A binder for this site on the DUF2262 domain-containing protein from Ruminococcus has to recognize a largely polar surface. The strands and loops present carboxylates, hydroxyls and amides, with only a few hydrophobic side chains among them. Water already serves such groups well, so a partner that covers them must repay the cost of displacing it.

The target sequence is: MFEYDESSELWIADLDNVIITCDELRDGYEEQALKIAENYASRLDEITDFLIKNGISDAFGEMTADELKDSLGVPQINIGNRTVSYTDHALDDSHIISFEYADSDLGSFMYLSIDG

The starting design, a minibinder of 94 residues, is: SRPVEVNLSLAPGLRADVEVEVDVDGDDVTIDIRIDYRGETYNARIRVRLKGERVQLVEKRVGPLNVLVLVKDRGEEIDVVIAIRPARDYDRDR

Here is the predicted structure of the unmutated complex.
Amino acid sequence: MFEYDESSELWIADLDNVIITCDELRDGYEEQALKIAENYASRLDEITDFLIKNGISDAFGEMTADELKDSLGVPQINIGNRTVSYTDHALDDSHIISFEYADSDLGSFMYLSIDG
Amino acid sequence: SRPVEVNLSLAPGLRADVEVEVDVDGDDVTIDIRIDYRGETYNARIRVRLKGERVQLVEKRVGPLNVLVLVKDRGEEIDVVIAIRPARDYDRDR
Repeated sequence: MFEYDESSELWIADLDNVIITCDELRDGYEEQALKIAENYASRLDEITDFLIKNGISDAFGEMTADELKDSLGVPQINIGNRTVSYTDHALDDSHIISFEYADSDLGSFMYLSIDG
Repeated sequence: SRPVEVNLSLAPGLRADVEVEVDVDGDDVTIDIRIDYRGETYNARIRVRLKGERVQLVEKRVGPLNVLVLVKDRGEEIDVVIAIRPARDYDRDR
């Protein structure tokens, strides 16, 4: 499922609802990627709550959880460094939304960064 | 070549000296990043090929740092966002 991309030097798995990446393939990464893809829809509620509580509205204005959910687009998730990045979101055209997670199944979010 | 706008962000509390050079040759964008951090020098080269209004995110481990680079073709200009943060290894360490 992972294919190596020479320009980024990352292994990439496009699973439609998420794009999974890693610096090096390791045992269990394909299973982990599939689990994240299966769980993403349910995690999205927790992600939007995390974003709202950690200041997304300061950067992009007030919005409901449903509006934010609909605006995020497909994430890139690096499972080696446990980083989620939204780069093609509909909130604006100039910022990266990224954060980290502690649990291998995409949970316990922290370190929200909005860069642009 | 088209004009290039570069926006550089360092994570809160991260102390580093960063130099960025961007070369645009048609659809080919080359980004050279030099980072002086905690007495060491790190270099990264990122190559991106753009066709039209594509957005490209490249994420690269550079020593003890993670570097995120977003390249956006806006037509009349190329926008580059560079975000640098500490690398945190959750399951990779012994």

All structures and effects on binding described here come from computation, not from experiment. Each variant carries one mutation and is compared with the reference, the best design up to that point.

K72I changes a lysine on the binder's sixth strand that rests against target Asp93 and hydrogen-bonds to its backbone. Bearing this substitution, the binder is predicted to bind the target less strongly. Isoleucine only grazes target Asp93 and Ser94, and its inability to donate a side-chain hydrogen bond is a likely cause.

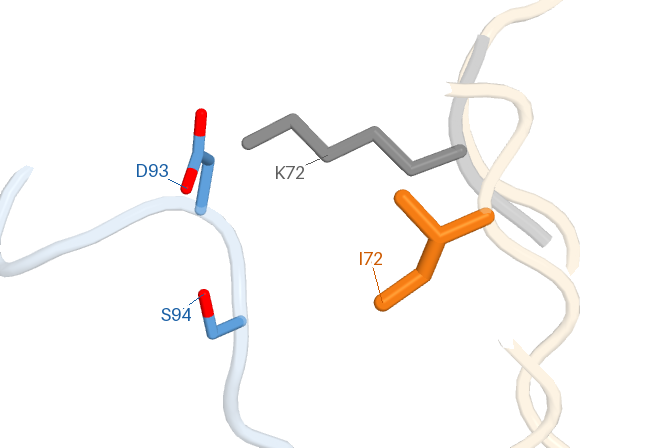
K72I beside target Asp93 and Ser94, with the old side chain gray, the new one orange and the target's residues blue. The close-ups each come from a single predicted structure, whose polar contacts are dashed; some don't hold up in repeat predictions, and the text doesn't count them.

R85Y replaces an arginine on the binder's seventh strand that forms a salt bridge with target Asp115 and hydrogen bonds with Ser98 and Ser113. With R85Y, the modelled complex seems much more loosely bound. No reliable binding geometry emerges, but a neutral, rigid phenol probably cannot satisfy the groups that the charged guanidinium ties together.

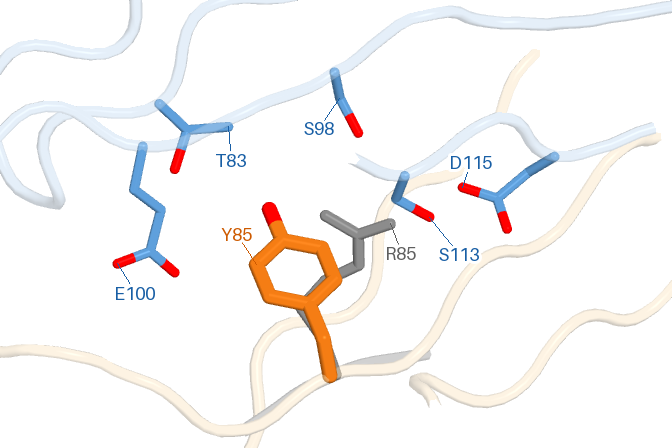
R85Y among target Ser98, Glu100, Ser113 and Asp115.

R61N shortens a side chain on the binder's fifth strand that only brushes target Asp23. Grafting R61N onto the reference greatly loosens its predicted grip on the target. The variant's placement is uncertain, and so light a contact hardly explains the loss; longer-range attraction to the acidic surface may matter.

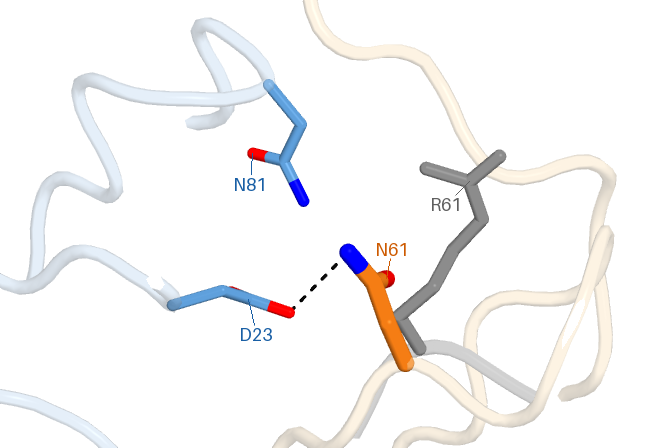
R61N near target Asp23 and Asn81.

R61Y puts an aromatic ring in place of the same arginine, at the fringe of target Asp23. Bearing this substitution, the binder is expected to bind far less strongly. Its position on the target is again unresolved. Since both a small and a large neutral residue fall short, charge seems more relevant than bulk.

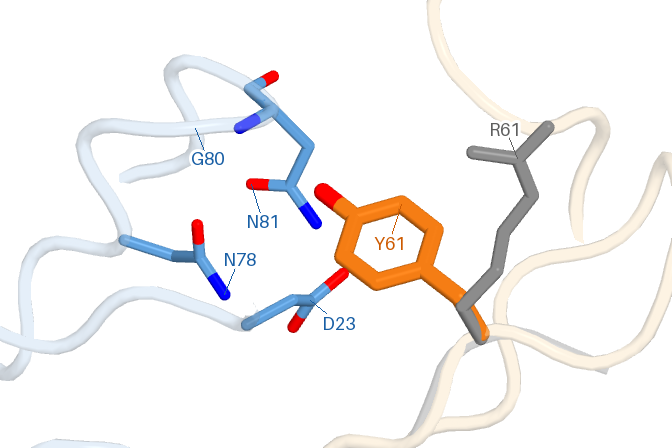
R61Y laid onto the earlier design's pose, with target Asp23, Asn78, Gly80 and Asn81.

R85G removes the binder side chain that links target Ser98, Ser113 and Asp115. With R85G, the computed complex seems far more loosely bound. The model offers no dependable arrangement. Glycine cannot crowd the site, so loss of the arginine's polar network is the simplest reading of both mutations here, although glycine may also destabilize the strand.

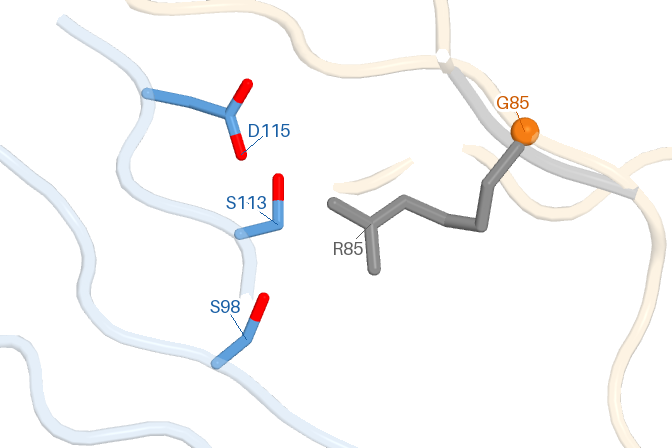
R85G laid onto the earlier design's pose, with target Ser98, Ser113 and Asp115.

R92E reverses the charge of a binder loop residue lying close to target Arg26, which is also positive. Grafting R92E onto the reference greatly improves its predicted grip. Glu92 merely skims target Arg82, so relief of repulsion is a likelier cause than any bond of its own. Elsewhere, binder Arg47 meets target Ser7 and binder Leu57 gains a backbone hydrogen bond to target Gln76, although binder Glu59 now nears the like charge of target Asp23. This variant becomes the reference.

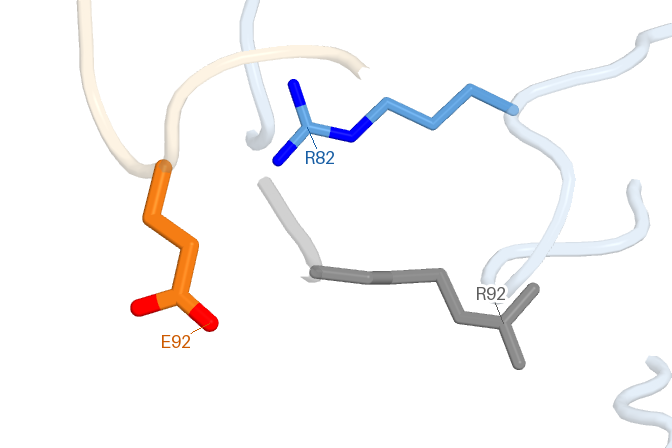
R92E near target Arg82, with the earlier binder laid onto the variant's pose.

K72Q exchanges the binder lysine that lies against target Asp93, bonded to its backbone, for a neutral amide. Bearing this substitution, the binder is predicted to bind much less strongly. Glutamine keeps the hydrogen bond but not the packing, and hydrogen bonds from binder Glu59 to target Thr83 and from binder Asp93 to target Ser104 disappear. Taken with K72I, this suggests that lysine's charge and reach matter beyond its role as a donor.

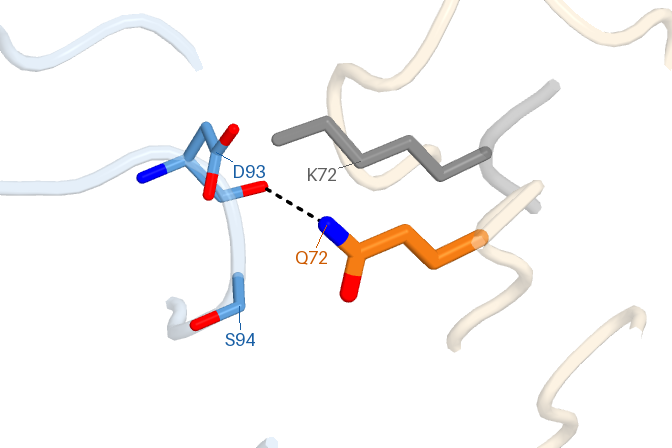
K72Q beside target Asp93 and Ser94.

L57K introduces a charge on the binder's fifth strand, where leucine nestles against target Gln76 and Thr87. With L57K, the modelled complex seems much more loosely bound. The lysine's contacts cannot be assigned with confidence. Partly burying an ammonium group without a countercharge is costly, which may be the difficulty even on an acidic target.

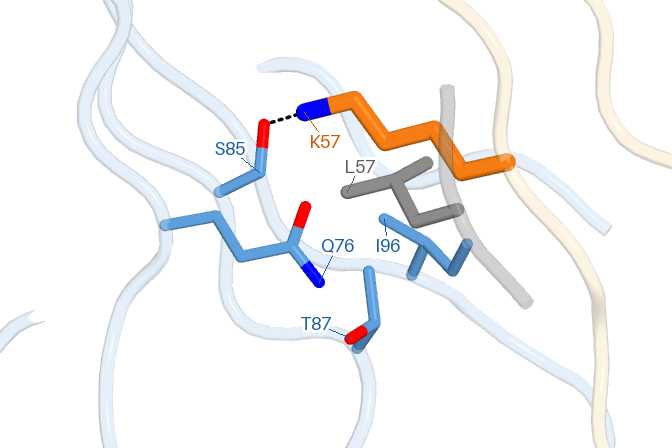
L57K facing target Gln76, Ser85, Thr87 and Ile96.

N66E alters an asparagine on the binder's sixth strand that leans on target Asn81. Grafting N66E onto the reference sharply loosens its computed grip. The resulting geometry is doubtful, but one possibility is that another carboxylate is unwelcome against a target already rich in them.

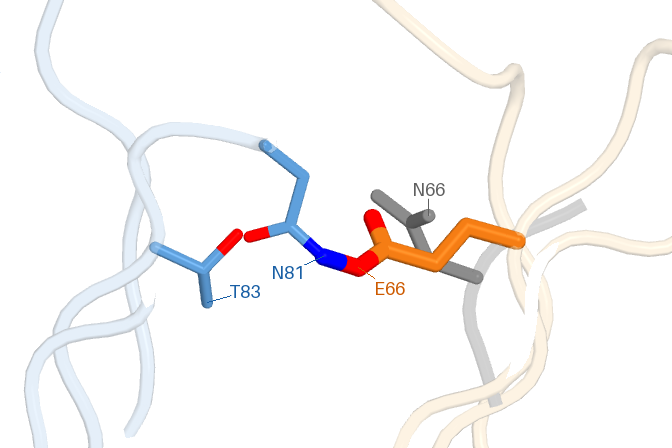
N66E near target Asn81 and Thr83.

R88K keeps the charge of a binder loop arginine that lies against target Glu100 and Tyr111 and forms a salt bridge with the former. Bearing this substitution, the binder is expected to bind far less strongly. Lysine touches target Met110 instead, and binder Leu57 and Glu59 lose hydrogen bonds to target Gln76 and Thr83. The broad, flat guanidinium appears able to engage a carboxylate and a ring together, as lysine does not here.

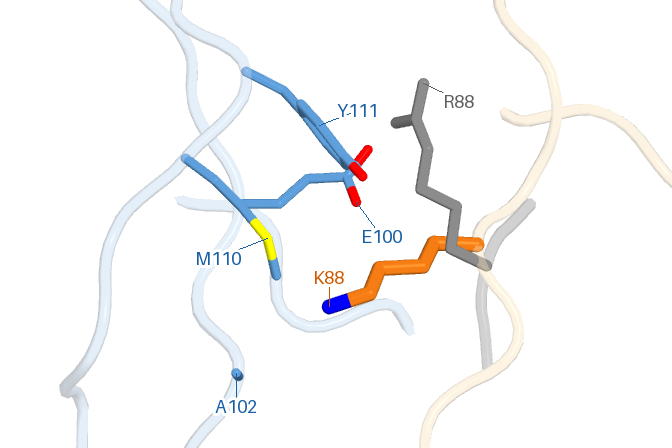
R88K among target Glu100, Ala102, Met110 and Tyr111.

A83Y enlarges an alanine on the binder's seventh strand that sits against target Asp115. With A83Y, the predicted complex seems far more loosely bound. No trustworthy pose results. The ring probably lacks room, and might disturb the neighboring salt bridge from binder Arg85 to the same aspartate.

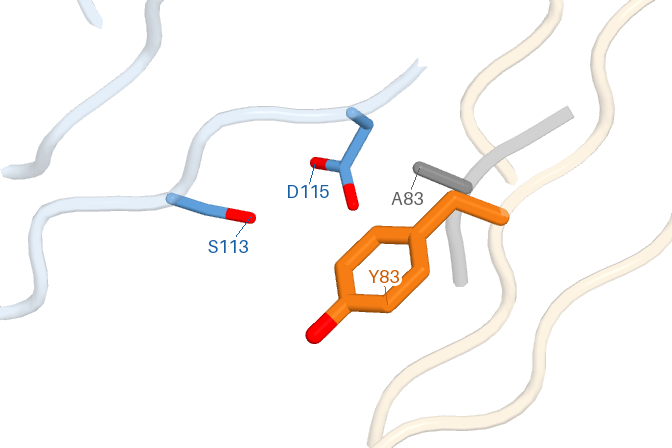
A83Y opposite target Ser113 and Asp115.

V58A trims a valine on the binder's fifth strand that touches target Ser8. Grafting V58A onto the reference greatly loosens its modelled grip. Alanine makes no lasting contact, while binder Arg47 leaves target Ser7 and binder Leu57 loses its backbone hydrogen bond to target Gln76. Valine may help to seat this whole part of the interface.

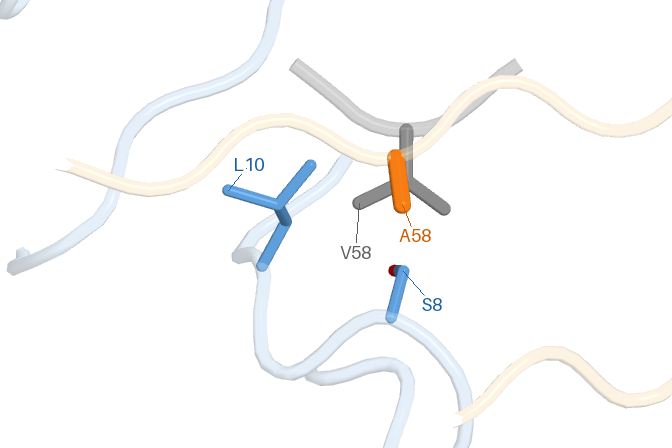
V58A near target Ser8 and Leu10.

L57F places an aromatic ring where the binder's leucine meets target Gln76 and Thr87. Bearing this substitution, the binder is predicted to bind more strongly. Phenylalanine keeps both neighbors and also reaches target Ser85 and Ile96, although the backbone hydrogen bond to Gln76 goes, as does the bond from binder Glu59 to target Thr83. Broader nonpolar coverage plausibly outweighs these losses, in keeping with lysine's poor showing here. L57F joins R92E in the reference.

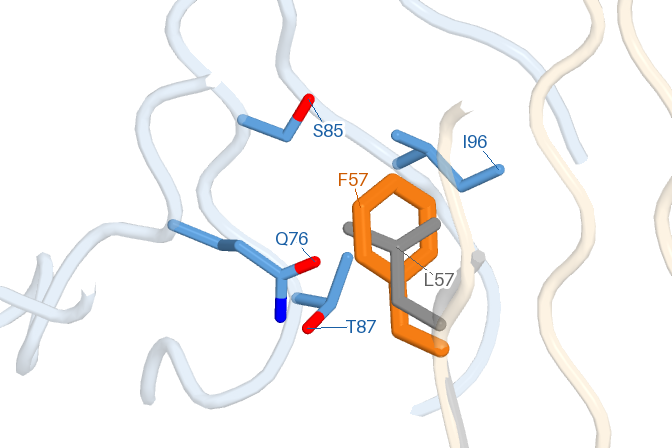
L57F facing target Gln76, Ser85, Thr87 and Ile96.

V58I adds one carbon to the binder valine resting on target Ser8. With V58I, the computed complex seems more loosely bound. Isoleucine scarcely reaches that serine, and binder Glu59 loses its backbone hydrogen bond to target Asn78 and its contact with Thr83. Gains elsewhere, including hydrogen bonds to target Ser94 and Tyr29, apparently do not compensate. Since alanine also fares poorly, the position seems to call for valine's size.

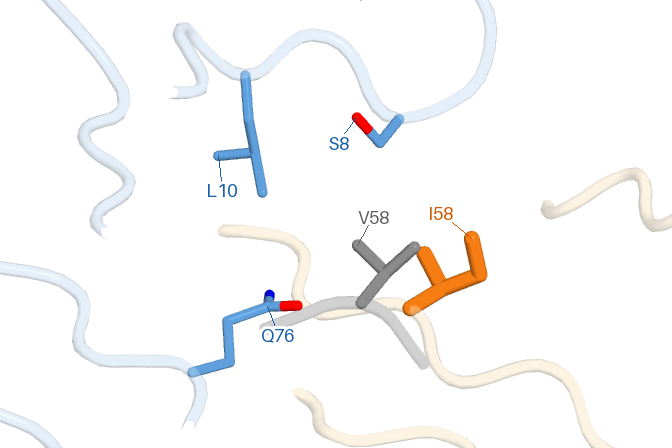
V58I near target Ser8, Leu10 and Gln76.

R74D reverses a binder loop charge that pairs with target Asp93 through a salt bridge and a hydrogen bond to its backbone. Grafting R74D onto the reference loosens its predicted grip. Aspartate finds no stable partner, though binder Glu59 now settles against target Asn81. The new side chain is presumably too short, and of unsuitable charge, to hold the acidic loop.

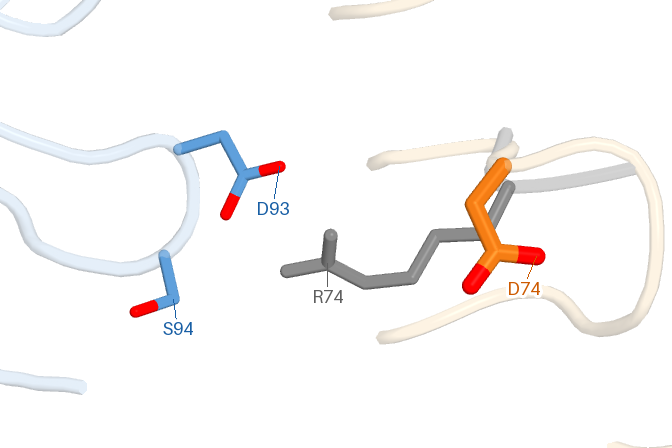
R74D beside target Asp93 and Ser94.

R88E puts a carboxylate in place of the binder arginine that pairs with target Glu100 and lies against Tyr111. Bearing this substitution, the binder is expected to bind much less strongly. Its placement is unreliable, but a salt bridge has probably given way to repulsion. Together with R88K, this points to a need for arginine itself.

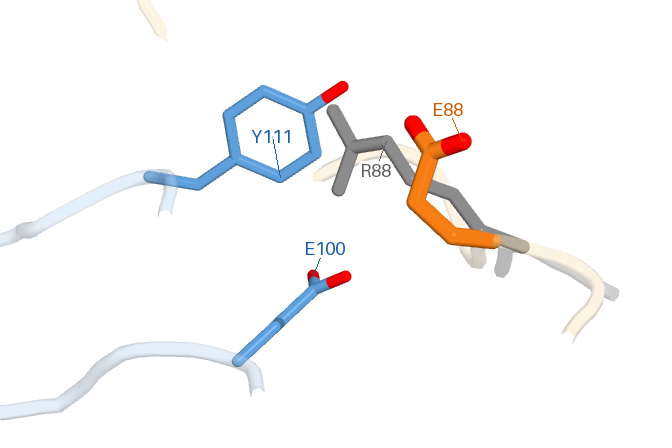
R88E near target Glu100 and Tyr111.

V81Y enlarges a valine on the binder's seventh strand that fits against target Ile96, Asp115 and Gly116. With V81Y, the modelled complex seems more loosely bound. Tyrosine keeps target Gly116 and reaches Ser94 but gives up Ile96 and Asp115, while binder Tyr90 regains contact with target Asn81. Trading a compact hydrophobic fit for a more peripheral one is the likely cost.

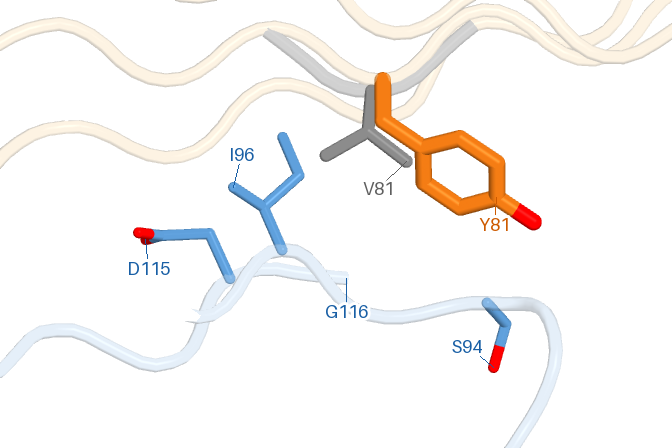
V81Y among target Ser94, Ile96, Asp115 and Gly116.

The best design overall carries R92E and L57F. Its interface is modelled with confidence, and it is predicted to bind far more strongly than the start.

Its sequence is: SRPVEVNLSLAPGLRADVEVEVDVDGDDVTIDIRIDYRGETYNARIRVRLKGERVQFVEKRVGPLNVLVLVKDRGEEIDVVIAIRPARDYDEDR

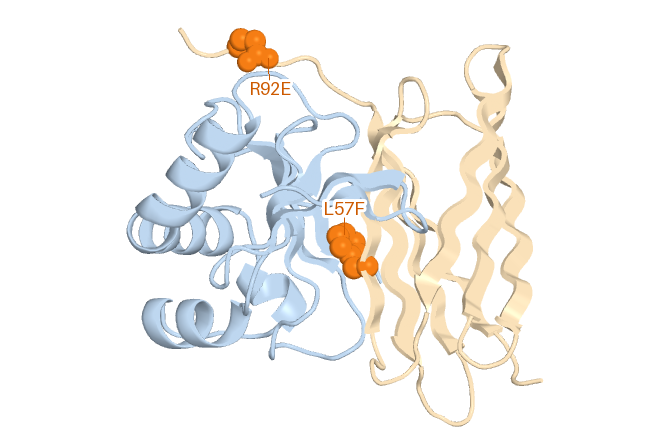
The whole final complex, with the target pale blue, the binder pale orange and the side chains changed by R92E and L57F as orange spheres.

The predictions favor a binder that meets this target's carboxylates with long, positive side chains: Arg85 at target Asp115 and the nearby serines, Arg88 at target Glu100 and Tyr111, and Lys72 and Arg74 at target Asp93. They also favor keeping binder Arg61 and Asn66, for less certain reasons. Charge preference is local, however, and at binder position 92, where arginine approaches target Arg26, glutamate is preferred.

Among these polar anchors, the favored packing matches size to space: phenylalanine at binder position 57 over target Gln76, Ser85, Thr87 and Ile96, valines at binder positions 58 and 81, and alanine at 83. The changes to avoid in the binder are a lysine at 57, a carboxylate at 66, bulky rings at 81 or 83, a smaller or larger residue at 58, and replacement of the positive anchors, even by so mild an exchange as lysine for Arg88.